Interviewer: The target is a glutaredoxin-like protein from Dothideomycetes fungi: MFPTLALRNFACRITLFTRSNCKLCSDAKEILSNVWDKRPFEYDEINVMDHSDQKWKNMYEFDTPVIHVDKAKEASQFGTTHEAKKLMHRFKEHEVEKLMDEAMMDSPSSSSTSA

Our starting minibinder is: MSEKEERLKELEEMFKETLEEAKKKSPKAKEQAEALIKEFEAAYEKAKGNISAAKLVLMEYITKIRKIIAAN

Modelled complex:
Amino acid sequence: MFPTLALRNFACRITLFTRSNCKLCSDAKEILSNVWDKRPFEYDEINVMDHSDQKWKNMYEFDTPVIHVDKAKEASQFGTTHEAKKLMHRFKEHEVEKLMDEAMMDSPSSSSTSA
Amino acid sequence: MSEKEERLKELEEMFKETLEEAKKKSPKAKEQAEALIKEFEAAYEKAKGNISAAKLVLMEYITKIRKIIAAN
């Protein structure tokens, strides 16, 4: 019997920074949906206007959509940060996939004790 | 049935399995996961008619529940 889908561990977490009434944000969601079909990832959304942590509004209010791509384990331990690999405004499926590859392969310190 | 519809059904199954896992993990995890159900259902209903939007809702709530499982 194969492992259940609930037991799968995804390598990446993608966080979408979005806001209401944002056509580009809707386009970004479609892109991410298509990428997931090829390469599943953990997915978070942050509405920058409503989030309890004001730093995301201050940083991205006029730049949505923004995505961060993190290693899922690091995002679970530390959350996403402003230093994450990111794409902004308009992006395509292949750019998301490339960024996912970079996040997993171009880790500067896979054996390092600090980020 | 298209590949998009197949992926949506896979996500629906994943959501159900992940929710059941949270319910088994502990009484606290069960309470936290069940508190998400109304919110999920409202978001999923709003996404009806757009497969991409519906998939994103499922992906988001699976991740929320997995965080609950990990925290408990």
């Amino acid at each position: 019997m194969f492992p259940t889908l609930a037991l799968r561990n995804f390598a990446c977490r993608i966080t979408l920074f979005t806001r209401s009434n944002c056509k580009l944000c809707s386009d970004a969601k479609e892109i991410l949906s298509n990428v997931w079909d090829k390469r599943p990832f953990e997915y978070d959304e942050i509405n920058v206007m409503d989030h309890s942590d004001q730093k995301w509004k201050n940083m991205y209010e006029f730049d949505t959509p923004v995505i961060h791509v993190d290693k899922a384990k690091e995002a679970s331990q530390f959350g996403t940060t402003h230093e994450a690999k990111k794409l902004m405004h308009r992006f395509k499926e292949h750019e998301v996939e490339k960024l996912m590859d970079e996040a997993m392969m171009d880790s500067p310190s896979s054996s390092s004790t600090s980020a | 049935m298209s590949e998009k519809e197949e992926r949506l059904k896979e996500l629906e199954e994943m959501f159900k399995e992940t929710l059941e896992e949270a319910k088994k993990k502990s009484p606290k995890a069960k309470e936290q996961a069940e508190a998400l159900i109304k919110e999920f259902e409202a978001a999923y209903e709003k996404a009806k008619g757009n497969i991409s939007a519906a998939k994103l809702v499922l992906m988001e709530y699976i991740t929320k529940i997995r965080k609950i499982i990990a925290a408990n």

Where does it sit?

Designer: Its first and third helices cover a site spanning the target's L5–F10 stretch, the helix carrying K29, S33, W36 and D37, and the strand from E42 to E45. All structures and binding effects here are computed and would need testing in the lab.

Interviewer: Each round alters the template, our best design so far. Does L56D+M59W+E60T strengthen binding?

Designer: No, predicted binding gets much weaker. In helix 3, leucine 56 lies against target K29, S33 and Y43, whereas aspartate only grazes S33. Threonine 60 loses target Y43, though tryptophan 59 makes broad contact. Lost nonpolar packing may contribute, but the changes can't be separated.

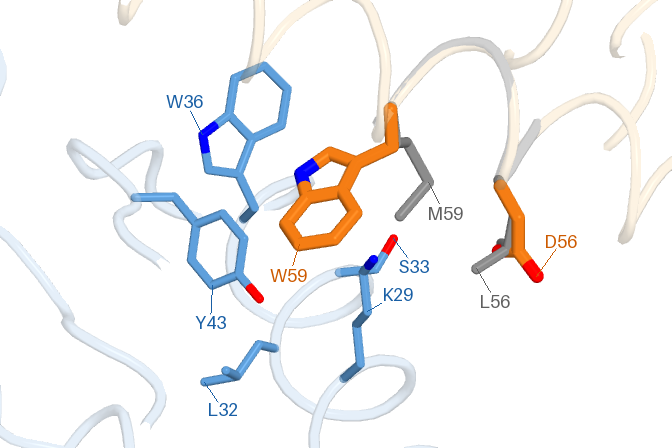
M59W and L56D near target K29, S33, W36 and Y43, with the old binder overlaid on the new pose, old side chains gray, new ones orange and target residues blue. Dashes in these pictures mark polar contacts in a single prediction; the text counts only contacts that most of the models share.

Interviewer: Which way does binding move with E13L+S52T+K55V?

Designer: Sharply downward, in the prediction. Threonine 52 adds a hydrogen bond to target E30, and leucine 13 has no steady contact. Valine 55 cannot make lysine's hydrogen bonds to target S33 or its salt bridge with D37, a plausible cost.

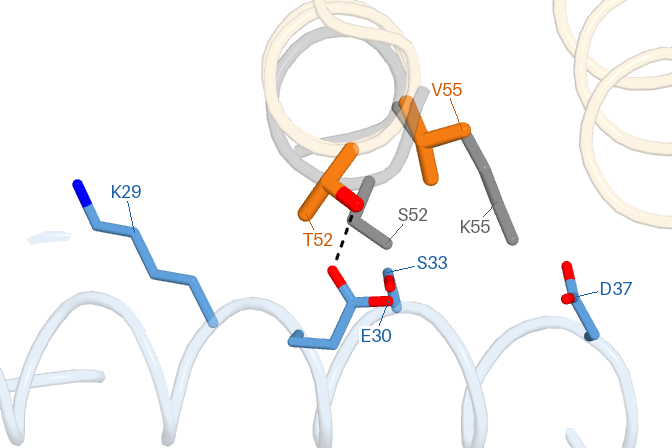
S52T and K55V near target E30, S33 and D37.

Interviewer: Would you keep R66W or drop it?

Designer: Drop it; modelled binding suffers. Arginine, late in helix 3, hydrogen-bonds to the target's R8 backbone. Tryptophan rests against target R8, F10 and E42, which apparently doesn't repay losing that bond.

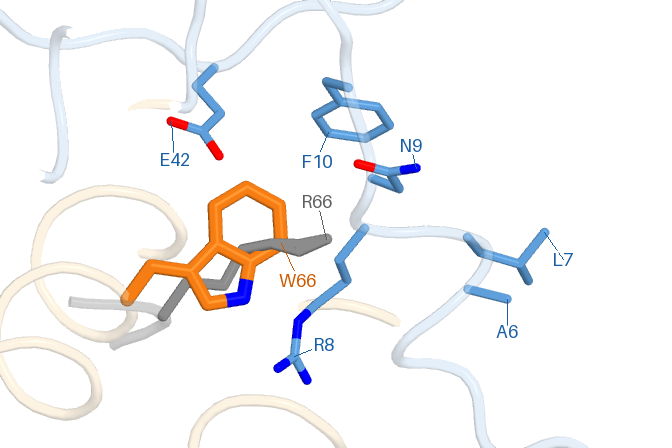
R66W near target R8, F10 and E42.

Interviewer: If we introduce L56H, should we expect improvement?

Designer: No, expect a steep decline. Histidine hydrogen-bonds to the target's K29 backbone but gives up packing against S33 and Y43. A polar ring seems a poor substitute for leucine here.

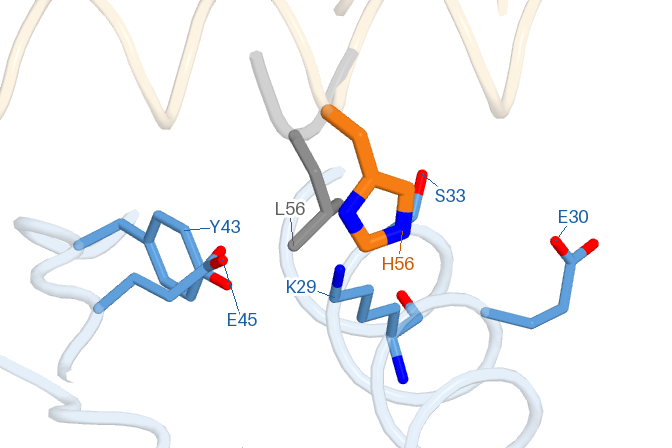
L56H near target K29, S33 and Y43.

Interviewer: Does K55M+L56W+E60I tighten binding?

Designer: No, computed binding is far weaker. All the new side chains find something to lie against: methionine meets target W36, while tryptophan and isoleucine meet Y43. But the binder shifts, and position 55 loses its bonds to target S33 and D37. Added hydrophobicity doesn't guarantee a fit.

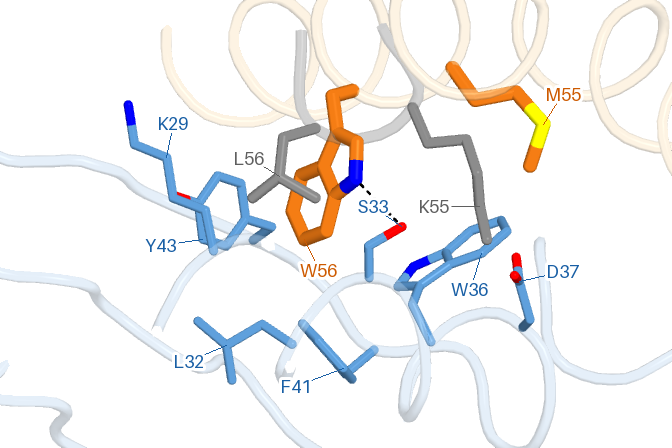
L56W and K55M near target L32, S33, W36 and Y43.

Interviewer: What direction does E17Y+K55D+K67N take us?

Designer: Predicted binding deteriorates badly. In helix 1, tyrosine 17 trades hydrogen bonds to the target's L5 and A6 backbone for packing. Aspartate 55 and asparagine 67 make hydrogen bonds but forfeit salt bridges with target D37 and D44. Any of these losses could matter.

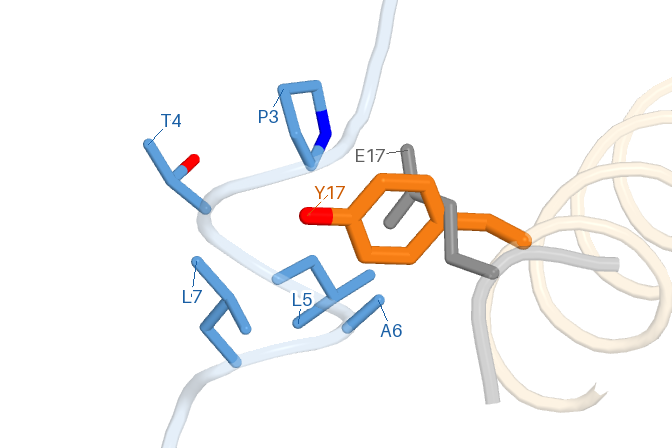
E17Y near target L5, A6 and L7.

Interviewer: Keep or drop E17D+K55L+R66L?

Designer: Drop it; modelled binding falls a long way. The shorter aspartate loses steady contact with the target backbone, and the leucines replace polar bonds at target S33, D37 and R8 with packing. The binder also shifts, so blame is hard to assign.

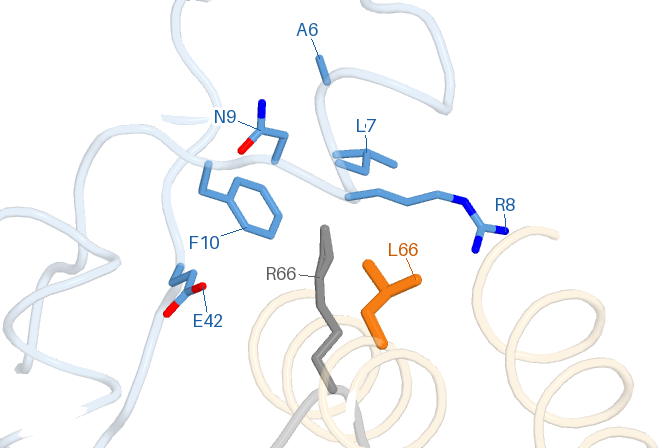
R66L near target L7 and R8.

Interviewer: Should we expect a gain from L56A?

Designer: No, expect a large decline. The variant has no reliably predicted placement, so its contacts can't be read. Alanine is probably too small to span target K29, S33 and Y43 as leucine does.

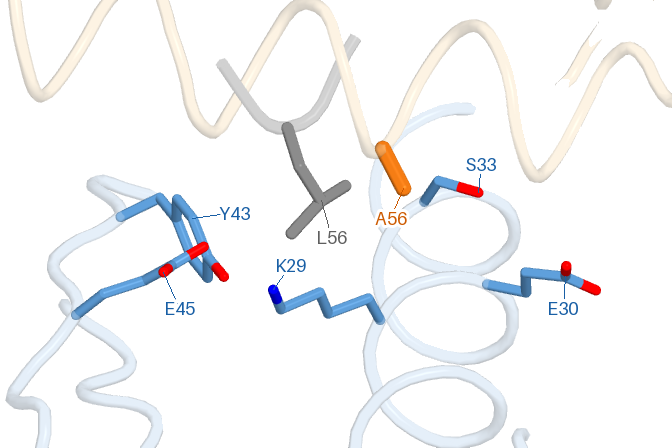
L56A near target K29, S33 and Y43.

Interviewer: Does E60N strengthen binding?

Designer: Yes, it strengthens predicted binding and becomes the template. Glutamate 60 sits close to target E45, negative against negative. Neutral asparagine stays against target Y43 and hydrogen-bonds to the E45 backbone, probably turning repulsion into attraction. Binder R7 and S52 also gain hydrogen bonds.

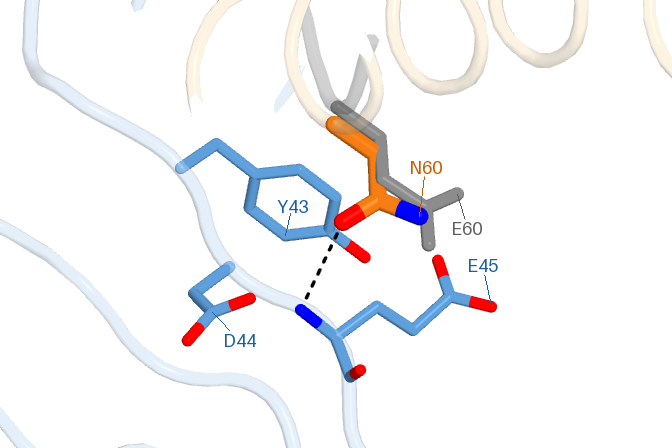
E60N near target Y43 and E45.

Interviewer: Which way does M59W alone move things?

Designer: Far downward, by the prediction. Methionine nestles among target W36, F41 and Y43. Tryptophan reaches F10 and bonds to the F41 backbone, but the binder shifts and its R7 loses target D37. The rigid ring seems too bulky where a flexible chain fits.

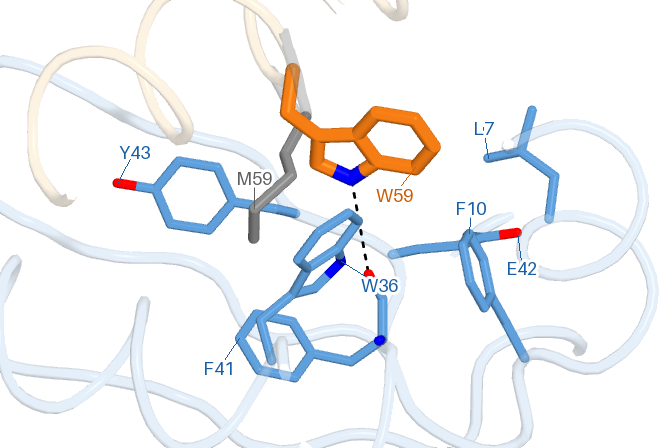
M59W near target F10, W36, F41 and Y43.

Interviewer: Would you keep R7L?

Designer: Either way; computed binding hardly moves, so the template retains arginine. Leucine exchanges contact with target D37, including a backbone hydrogen bond, for packing on L5 and W36. The trade looks roughly even.

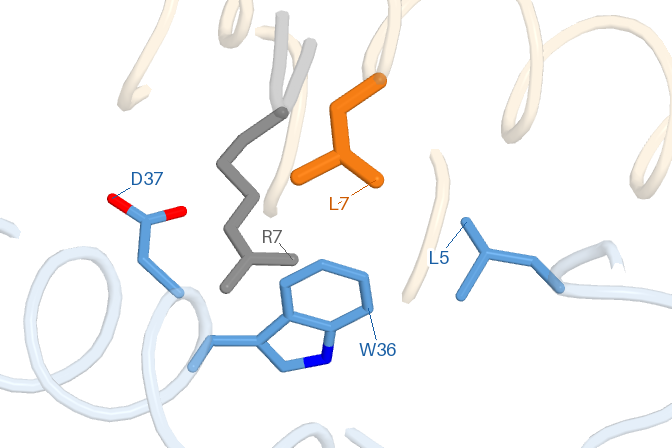
R7L near target L5, W36 and D37.

Interviewer: If we introduce K67R, should the binder improve?

Designer: No, expect no meaningful difference. Both side chains form a salt bridge with target D44 while sitting near the positive R13. Lysine stays.

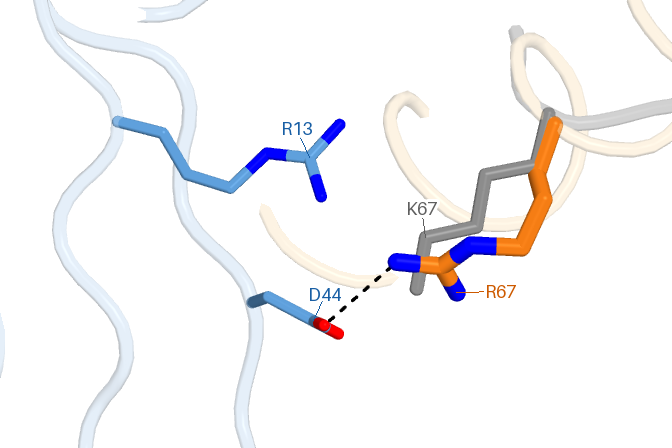
K67R near target R13 and D44.

Interviewer: Does K4S+E10M+E21I strengthen binding?

Designer: Yes, predicted binding improves, and all three join the template. In helix 1, two glutamates with little or no contact give way to methionine against target W36 and isoleucine against target L7. Serine 4, like the lysine before it, only brushes the target. Covering nonpolar surface is the likely benefit, though no change is isolated.

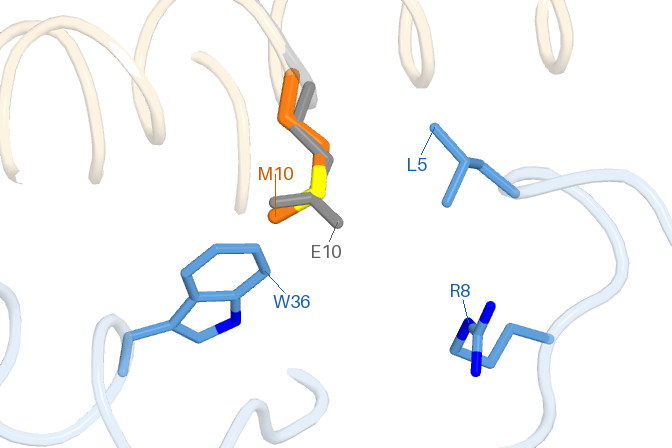
E10M near target L5 and W36.

Interviewer: And the direction for K67R on this template?

Designer: Essentially no movement is predicted. The same attraction to target D44 and unfavorable proximity to R13 persist, so lysine remains.

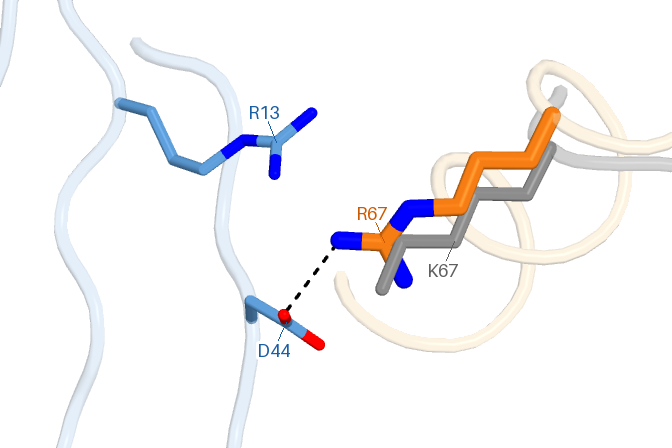
K67R beside target R13 and D44.

Interviewer: Keep or drop R66I?

Designer: Drop it; modelled binding weakens. Here arginine bonds to the target's A6 and R8 backbone and pairs with E42. Isoleucine only leans on F10 and E42. As with tryptophan, packing seems unable to replace the polar links.

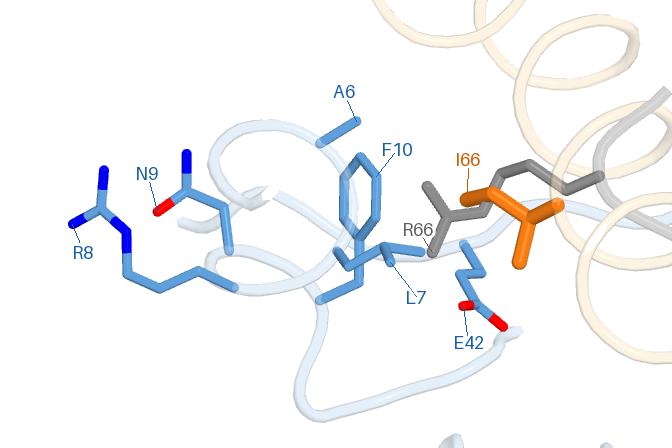
R66I near target A6, R8, F10 and E42.

Interviewer: Should we expect L56K to help?

Designer: No, expect much weaker binding, with no trustworthy pose to inspect. Lysine would bring positive charge beside target K29, where leucine packs. That may hurt, although the other substitutions suggest leucine's size and shape matter too.

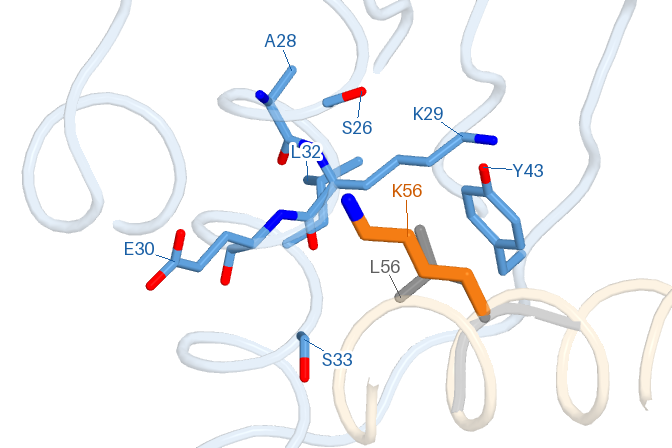
L56K overlaid on the earlier design's pose, near target K29, S33 and Y43.

Interviewer: Does E3L strengthen binding?

Designer: Yes, predicted binding strengthens, and leucine is carried forward. Glutamate, at the start of helix 1, only skims target D37, while leucine settles against it. Removing a negative charge near that aspartate may help as well.

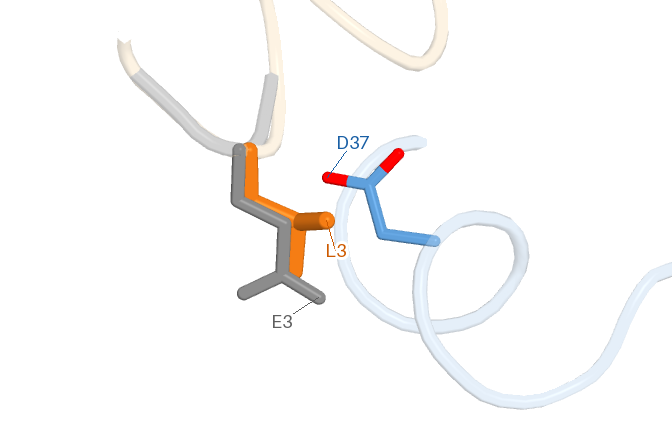
E3L near target D37.

Interviewer: Which design comes out best?

Designer: The one carrying E3L+K4S+E10M+E21I+E60N. It is predicted to bind far better than the start, with a confidently modelled interface: MSLSEERLKMLEEMFKETLEIAKKKSPKAKEQAEALIKEFEAAYEKAKGNISAAKLVLMNYITKIRKIIAAN

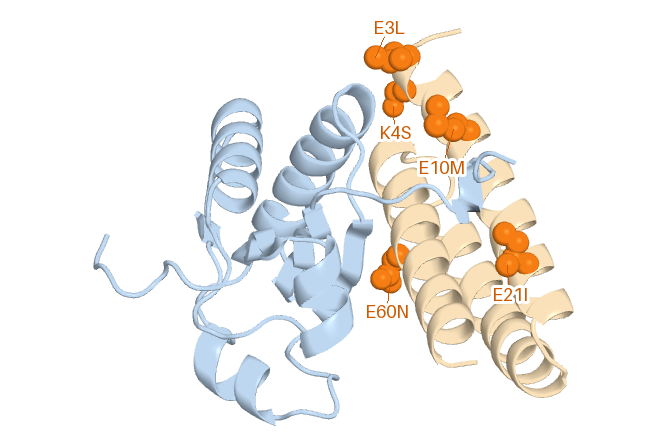
The final complex, target pale blue and binder pale orange, with side chains that differ from the start as orange spheres.

Interviewer: So what does this target want from a binder?

Designer: The predictions favor a close-fitting nonpolar center on helix 3: leucine 56 against target K29, S33 and Y43, and methionine 59 among W36, F41 and Y43. Around it they favor polar partners: arginine 66 for the target's A6 and R8 backbone and E42, and neutral asparagine 60 beside E45. Lysine 55, pairing with target D37, and glutamate 17, bonding to the A6 backbone, look worth preserving, though neither is changed alone.

On helix 1, they favor leucine 3 by target D37 and, as part of a group, methionine 10 and isoleucine 21 over W36 and L7. Position 7 accepts arginine or leucine, and 67 either lysine or arginine. They disfavor small, polar or charged residues at 56, tryptophan at 59, hydrophobic replacements at 66, and glutamate facing the target's acidic D37 or E45.